# Nanobody mutations against the dioxygenase AlkB

The target is the alpha-ketoglutarate-dependent dioxygenase AlkB from Bacteroidota.

Target sequence: MPERRNILPKDGEVYYLPDFFSKQESEKLFAVLLNEIEWQQDEVMMFGKRIVTQRRMAWYGDENKPYRYSGILRTPKPWTRTLLEIQHLVNSTFQTSLNACLMNLYRNGEEGMGWHSDDEPELGKQPIIVSLSLGAERAFDFKHKDSGDKQRIYLETGSLLLMKGATQKHWKHALPKSKKVLDPRINLTFREIQNG

Starting nanobody, numbered sequentially along the chain: QVQLQESGGGLVQAGGSLRLSCAASEHLDGIDNIGWFRQAPGKEREFVAAISWLLESTYYADSVKGRFTISRDNAKRTQYLQMSSLKPEDTAVYYCAAERFNYRRGDIIAIYYWGQGTQVTVSS

A model of the two together, with the target as the first chain:
């Protein structure tokens, strides 16, 4: 495993690996995934209504690994060859068994993700989560749930963000909106779905 | 346990504006959606507007679309309903509501929290 510095001062483990893929590789992957992935508008349940949102997403993974998000049960699509190759590389690099990938397409900086933790029950108590970023660079913020301590990083194309340990228990994270960012970003968030 | 408290109700003339606030007593981190409902005398409680906590996606009843705006302020644990172009038909007690999903045994169960209500009266 490559040597890494924890970017959190306490109560979690987050490591940032720039240049996991080169810029040239990242541009190729971005183009391939943009066209290959069956992007869908995200959906949420709101007080009994199923509401279609503007943000694009996709869920890929191993057979029989359903995912519950925003009040909706979703079934993963089978891995594409491209996604499976990335998943194998990530699993071999970190000695992990990640079996699902939530994908988000942010068309520009006016799309983002509010404060949350990746703490769904299917992920277990101390999930290991690996996020690959492709395309436009975006700010990414952590905020400690108790102390309010904040940490900002910038997610460059081809980079990996590894989150593990007690991170999801003690920290929230967000992808803030920015009018300055005009180009799209694809995020691949690899996770291990547990049976409970 | 989440406790919700509305404020900002009152008397306003038709065509006017009013801003309702809903303050939460504790953490909203586990809440999926925040919304407003209203109930006129002798009528059933009806949906007005909602916002997803995570995605900030909004949804409005047809009767208020274009006139009302729901928003939130995470730093203050507060959400707002901005009401414009008010009509006498908007007269009601307005309730703040929160919706949380509980994932048990493969099921998805919605749990609801309600405020006490605030009166809005629109005079002609």
């Amino acid at each position: 495993m490559p040597e890494r510095r924890n970017i959190l001062p306490k109560d979690g483990e987050v490591y940032y690996l720039p240049d996991f893929f080169s810029k040239q590789e990242s541009e190729k992957l971005f183009a391939v995934l943009l066209n290959e992935i069956e992007w869908q508008q995200d959906e949420v349940m709101m007080f009994g209504k199923r509401i279609v949102t503007q943000r694009r997403m996709a869920w890929y993974g191993d057979e029989n690994k359903p995912y519950r998000y925003s009040g909706i049960l979703r079934t993963p699509k089978p891995w594409t060859r491209t996604l499976l190759e990335i998943q194998h590389l990530v699993n071999s690099t970190f000695q992990t068994s990640l079996n699902a990938c939530l994908m988000n397409l942010y068309r520009n900086g006016e799309e983002g993700m509010g404060w949350h933790s990746d703490d769904e029950p299917e992920l277990g108590k101390q999930p290991i989560i690996v996020s690959l970023s492709l395309g436009a660079e975006r700010a990414f913020d952590f905020k400690h749930k108790d102390s309010g301590d904040k940490q900002r990083i910038y997610l460059e194309t081809g980079s990996l963000l590894l989150m593990k340990g007690a991170t999801q228990k003690h920290w929230k994270h967000a992808l803030p909106k920015s009018k300055k960012v005009l180009d799209p970003r694809i995020n691949l968030t690899f996770r291990e779905i547990q049976n409970g | 346990q989440v406790q919700l408290q509305e404020s900002g109700g009152g008397l306003v003339q038709a065509g006017g504006s009013l801003r309702l606030s809903c303050a939460a007593s504790e953490h909203l981190d586990g809440i999926d959606n925040i919304g407003w409902f209203r109930q006129a005398p002798g009528k059933e409680r009806e949906f007005v507007a909602a916002i997803s906590w995570l995605l900030e996606s909004t949804y409005y009843a047809d009767s208020v679309k274009g006139r009302f705006t729901i928003s939130r302020d995470n730093a203050k644990r507060t959400q707002y309903l901005q009401m414009s172009s008010l009509k006498p038909e908007d007269t009601a007690v307005y309730y703040c509501a929160a919706e949380r999903f509980n994932y048990r045994r493969g099921d998805i169960i919605a749990i609801y929290y309600w405020g006490q209500g605030t009166q809005v009266t629109v005079s002609s």

All structures and outcomes here are computed, and none has been confirmed by experiment.

## S52N

Ser52 in CDR2 only grazes the target's Met46. The candidate ranks better and becomes the parent sequence. Asn52 rests against Met46, probably because the longer side chain closes a small gap.

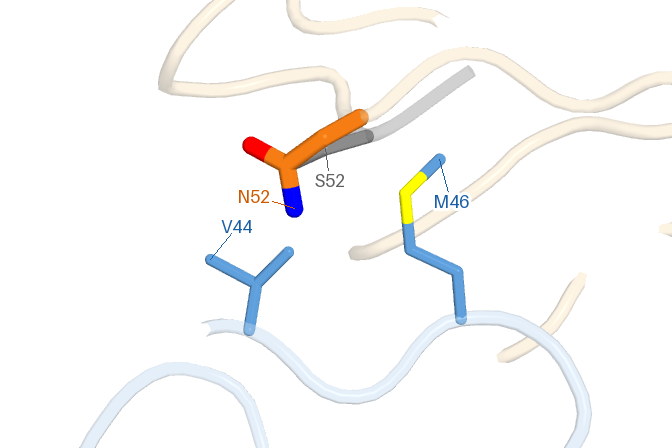
S52N beside target Val44 and Met46, with the old side chain gray, the new one orange and target residues blue. In every panel, a dashed line is a polar contact in that particular model; a bond that most other predictions lack is treated as absent in the text.

## F101L

Phe101 in CDR3 lies against target Met45, Ser70 and Gly71. Leucine is predicted to impair binding. It retains only Met45, and the binder also loses Asp29's salt bridge to target Lys172 and Tyr103's hydrogen bond to target Gly71. The broad ring seems to span this surface better.

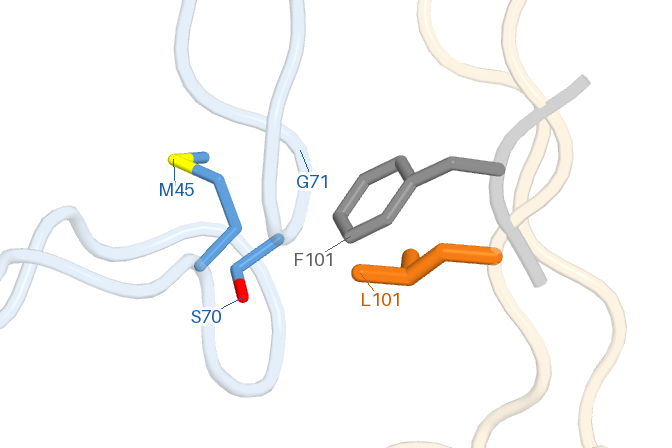
F101L with target Met45, Ser70 and Gly71.

## Y112R

Tyr112 in CDR3 leans on target Phe47. The ranking is essentially unchanged, and the parent stays. Arginine also meets Phe47, suggesting that its long side chain can stand in for the ring.

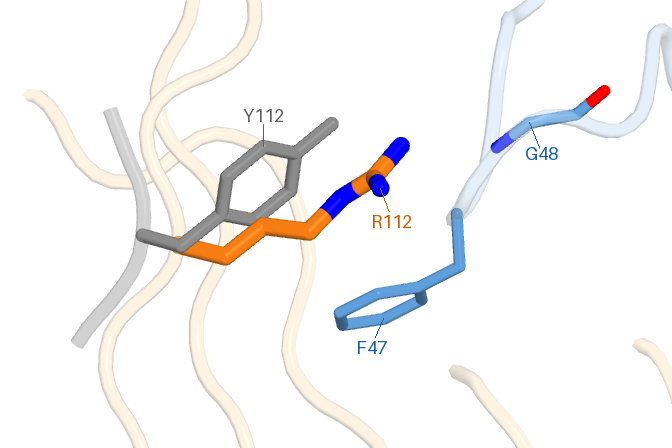
Y112R with target Phe47 and Gly48.

## L55I + A97V + F101E

Leu55 in CDR2 touches target Met113, Ala97 in CDR3 touches Phe47, and Phe101 covers Met45, Ser70 and Gly71. The calculation disfavors the combination. Ile55 shifts to target Val44, Thr53 and Arg55, Val97 keeps Phe47, and Glu101 hardly reaches the target. Losing the ring is a plausible cause, given F101L, but is not isolated here.

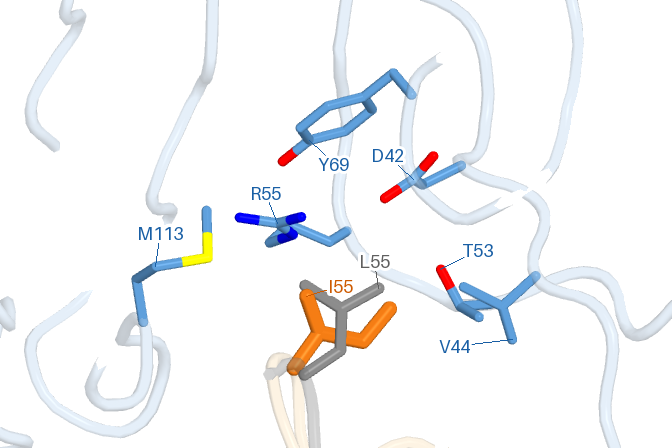
L55I with target Asp42, Val44, Thr53, Arg55 and Met113.

## L54V + L55V + A98V

Leu54 in CDR2 contacts target Tyr69, Met113, Gly114 and His116, with a backbone hydrogen bond to Gly114. Leu55 touches Met113, and Ala98 in CDR3 brushes Phe47. This candidate ranks level with the parent and is not kept. Val54 preserves Met113, His116 and the backbone bond, which may be enough, while Val55 meets target Arg55 and Val98 stays peripheral.

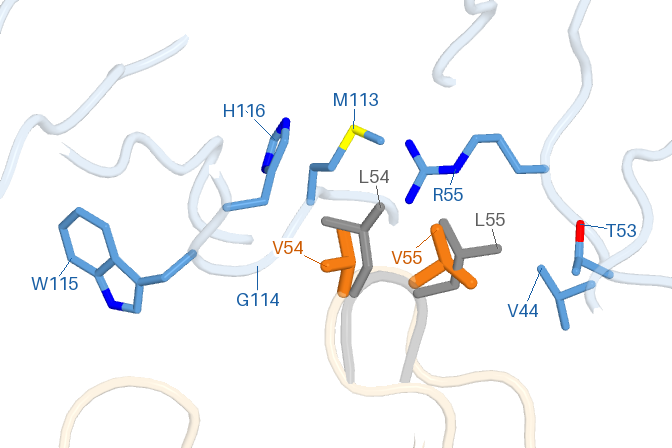
L54V + L55V with target Arg55, Met113, Gly114 and His116.

## W53L + T58A + D107S

Trp53 and Thr58 in CDR2 have no lasting target contact, and Asp107 in CDR3 skims target Arg68. The candidate ranks far better and is the new parent sequence.

The backbone of Ser107 bonds to Arg68, Leu53 grazes target Gly114, and Ala58 remains out of contact. Binder Asn52 and Leu55 gain target Val44 and Thr53 respectively, though Glu56 loses its salt bridge to target Lys177. CDR2 may be seated better, but no single mutation can take the credit.

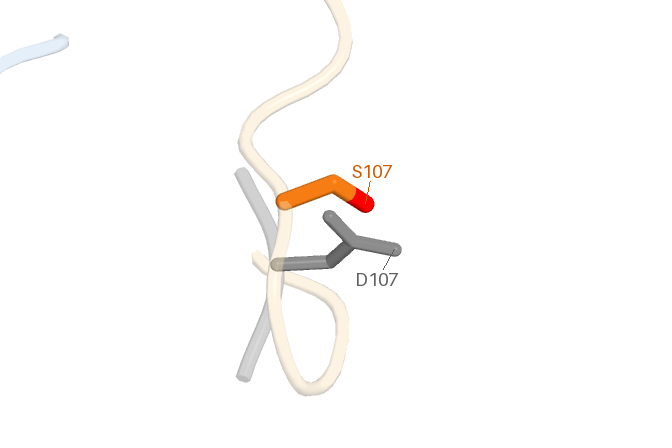
D107S, with no target residue near enough to be drawn.

## N52S

Binder Asn52 now contacts target Val44 and Met46. Restoring serine is expected to reduce affinity sharply. Ser52 reaches only Met46, and binder Leu55 and Tyr103 lose contacts with target Met113 and Ser70. As with S52N, asparagine's extra reach appears to matter.

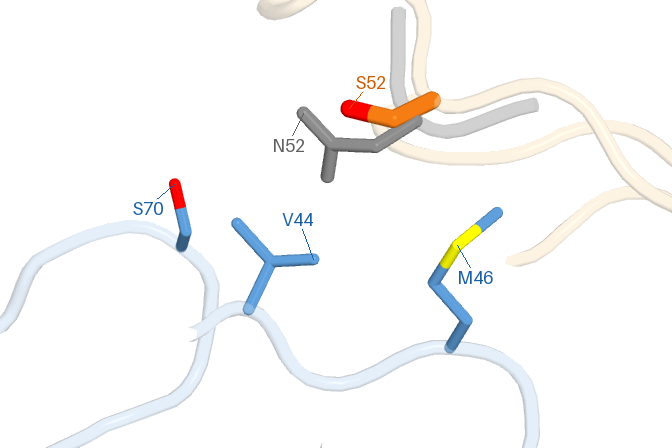
N52S with target Val44, Met46 and Ser70.

## A97L

Binder Ala97 sits against target Phe47. Leucine makes no appreciable difference to the ranking, so alanine stays. The contact persists, suggesting room for more bulk but no reward for it.

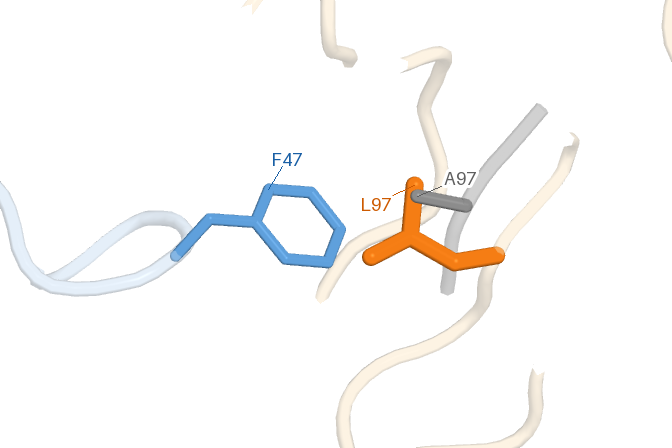
A97L with target Phe47.

## N102D + S107D + I108T

In CDR3, Asn102 makes no lasting contact, Ser107 bonds through its backbone to target Arg68, and Ile108 lies against Arg68, Gly71 and Ile72. The set is predicted to improve binding and becomes the parent sequence.

Thr108 trades packing for a hydrogen bond to Arg68, Asp107 keeps the backbone bond, and binder Tyr103 gains target Glu120. Asp102 stays out of contact. A more polar, acidic loop may suit the positively charged arginine, although the individual contributions are unresolved.

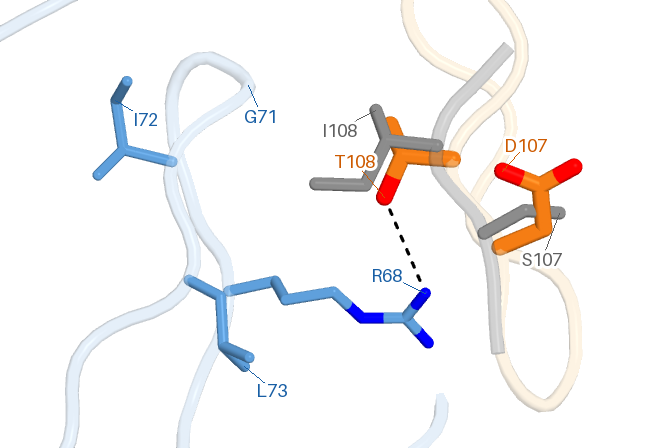
I108T + S107D with target Arg68, Gly71, Ile72 and Leu73.

## N33V + L55Y + A97M

Asn33 in CDR1 hydrogen-bonds to the backbone of target Met45 and touches Met46 and Phe47. Binder Leu55 contacts target Asp42, Val44, Thr53, Arg55 and Met113, while Ala97 meets Phe47. The candidate ranks worse. Tyr55 adds a hydrogen bond to Asp42 and Met97 keeps Phe47, but Val33 cannot make asparagine's bond, a loss that may outweigh the gain.

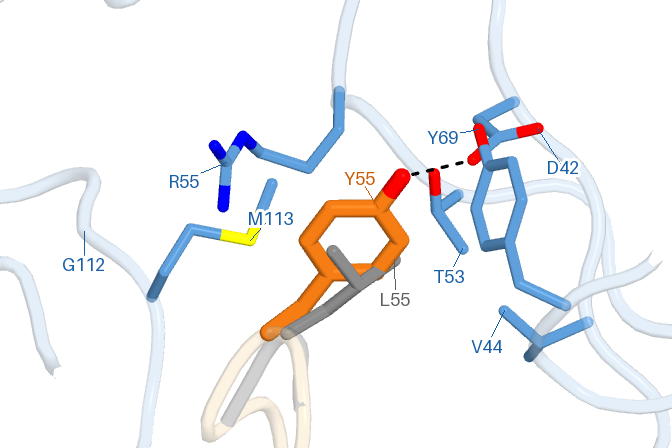
L55Y with target Asp42, Val44, Thr53, Arg55 and Met113.

## L54Q + R104K + R105Y

Binder Leu54 rests on target Tyr69, Met113 and His116 and bonds to Gly114. In CDR3, the backbone of Arg104 bonds to target Arg68, while Arg105 has no lasting contact. The calculation strongly disfavors these mutations.

Gln54 keeps its neighbors and adds a hydrogen bond to Tyr69, and Tyr105 stays clear of the target. However, Lys104 loses Arg68, and binder Tyr103 loses target Tyr69 and Ser70. A displaced CDR3 or added polarity at position 54 could be responsible.

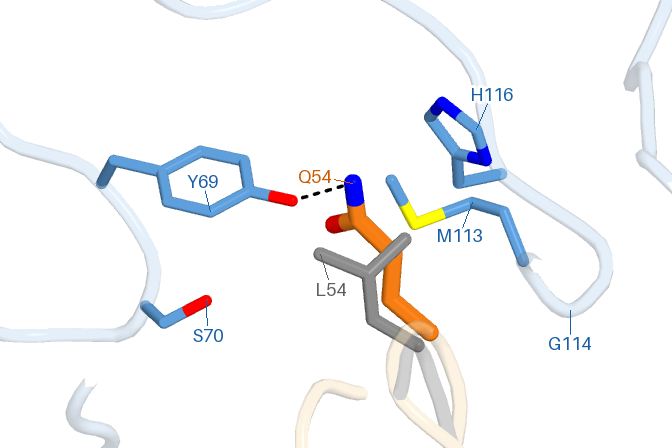
L54Q with target Tyr69, Met113, Gly114 and His116.

## N52S + D107S + T108I

Binder Asn52 touches target Val44 and Met46, and both Asp107 and Thr108 bond to target Arg68. Reverting them ranks far worse. Ser107 retains the backbone bond, Ile108 swaps its hydrogen bond for packing, and Ser52 loses Val44. N52S alone already brings a large predicted loss, so this says little about the other two positions.

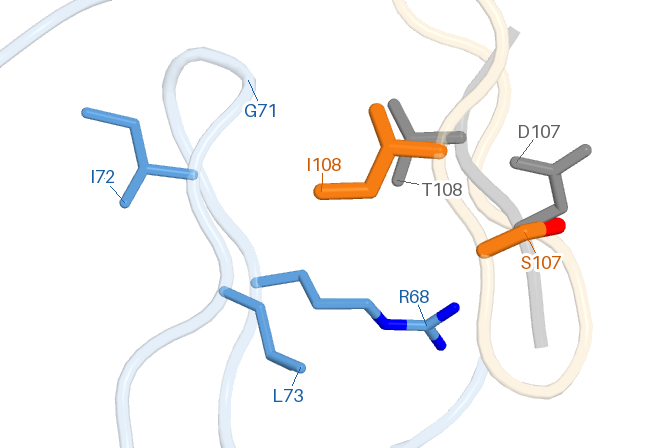
T108I + D107S with target Arg68, Gly71, Ile72 and Leu73.

## I34L + A98L + R105W

Ile34 in CDR1 and Ala98 only brush target Phe47, and binder Arg105 is out of contact. The combination is expected to reduce affinity. The new residues engage the target no more than the old ones, and binder Tyr103 loses target Tyr69. The contacts offer little explanation.

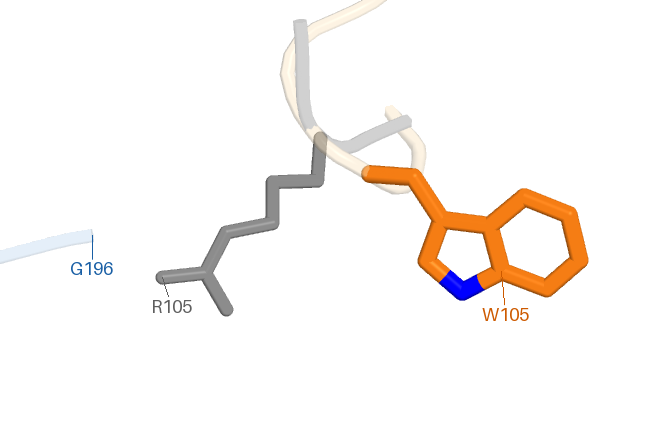
R105W with target Gly196.

## D29G + N33S + R105H

Asp29 in CDR1 forms a salt bridge with target Lys172, Asn33 bonds to the Met45 backbone, and Arg105 has no target partner. Predicted binding is severely impaired. Gly29 and His105 make no lasting contact, and Ser33 keeps only target Phe47. The loss of CDR1's polar anchors probably outweighs a new hydrogen bond from binder Tyr59 to target Lys49.

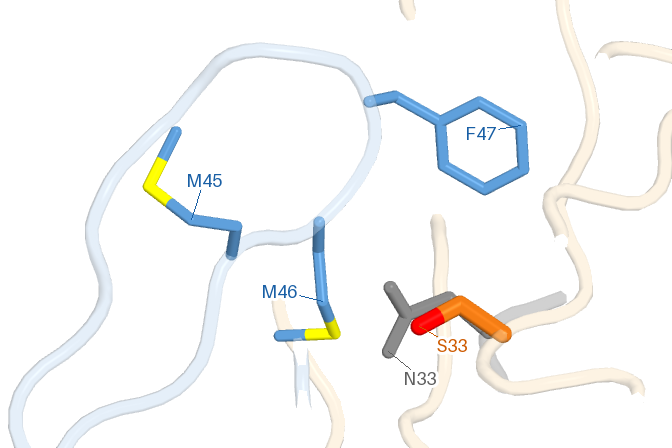
N33S with target Met45, Met46 and Phe47.

## L54Y + Y103M + R105K

Binder Leu54 sits by target Tyr69, Met113 and His116, and Arg105 remains free. Binder Tyr103 contacts target Arg68, Tyr69, Glu120 and Pro121 and bonds to the backbones of Ser70 and Gly71. The candidate ranks far worse.

Tyr54 preserves leucine's contacts and Lys105 makes none, but Met103 retains only Arg68. Binder Asp107 also loses its bond to Arg68. Removing the ring and hydroxyl at position 103 is the likeliest cause, though it is not tested alone.

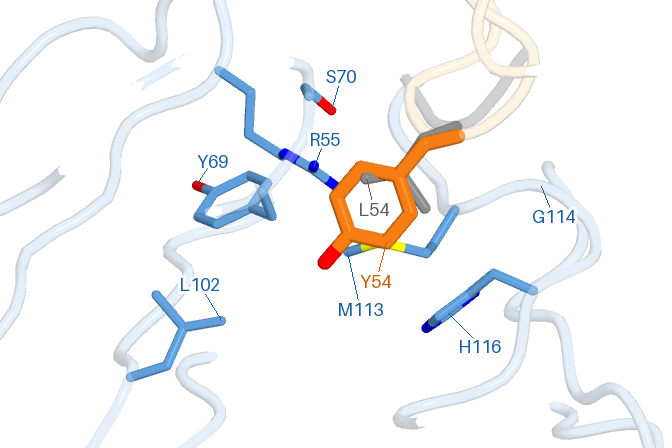
L54Y with target Tyr69, Met113, Gly114 and His116.

## G35P + L54H + F101L

Gly35 in CDR1 grazes target Phe47, Leu54 lies against the Met113 to His116 stretch, and Phe101 covers Met45, Ser70 and Gly71. The set is heavily disfavored by the calculation. No reliable binding arrangement emerges, so the new contacts cannot be read. Proline may distort the nanobody's strand, compounding the penalty seen for F101L.

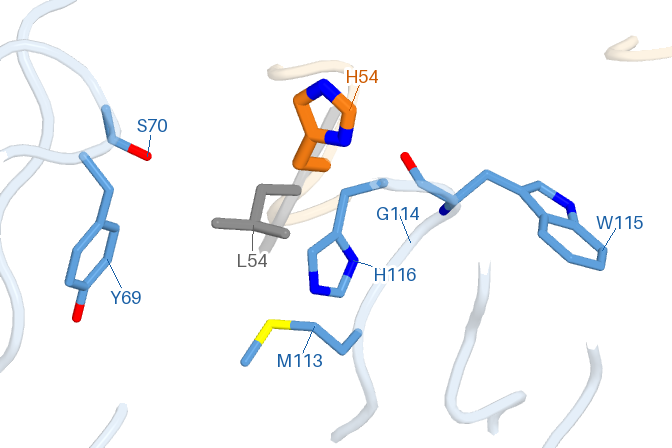
L54H, laid onto the parent's pose, with target Tyr69, Met113, Gly114 and His116.

## Final design

The best design carries S52N + W53L + T58A + N102D + I108T, with position 107 back at its original aspartate. It ranks far better than the start, and its interface is predicted with confidence.

Final sequence: QVQLQESGGGLVQAGGSLRLSCAASEHLDGIDNIGWFRQAPGKEREFVAAINLLLESAYYADSVKGRFTISRDNAKRTQYLQMSSLKPEDTAVYYCAAERFDYRRGDTIAIYYWGQGTQVTVSS

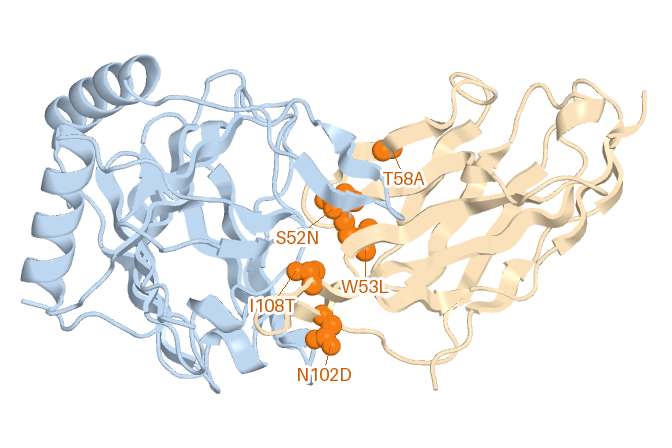
The final complex, with the target pale blue, the binder pale orange and side chains that differ from the start as orange spheres.

## What the predictions favor

The models favor enclosing target Phe47 with binder Asn33, Phe37, Ala50, Ala97, Glu99 and Tyr112. Extra bulk at 97 or arginine at 112 is tolerated without gain. The best-supported preferences are Asn52 over serine, against target Val44 and Met46, and Phe101 over leucine, across target Met45, Ser70 and Gly71.

Evidence from combined mutations is less direct. It favors aliphatic residues at binder positions 54 and 55 near target Met113, with position 54 bonded to the Gly114 backbone. It also favors Tyr103 along target Arg68 to Gly71, a polar Thr108 facing Arg68, and keeping the bonds from Asp29 to target Lys172 and from Asn33 to target Met45.

The predictions argue against shortening Asn52, removing the rings at 101 and 103, or giving up CDR1's polar anchors. Proline at 35 and replacements for Arg105 appear only in combinations that rank worse, so they warrant caution. An added hydrogen bond does not ensure a better ranking when established contacts are lost.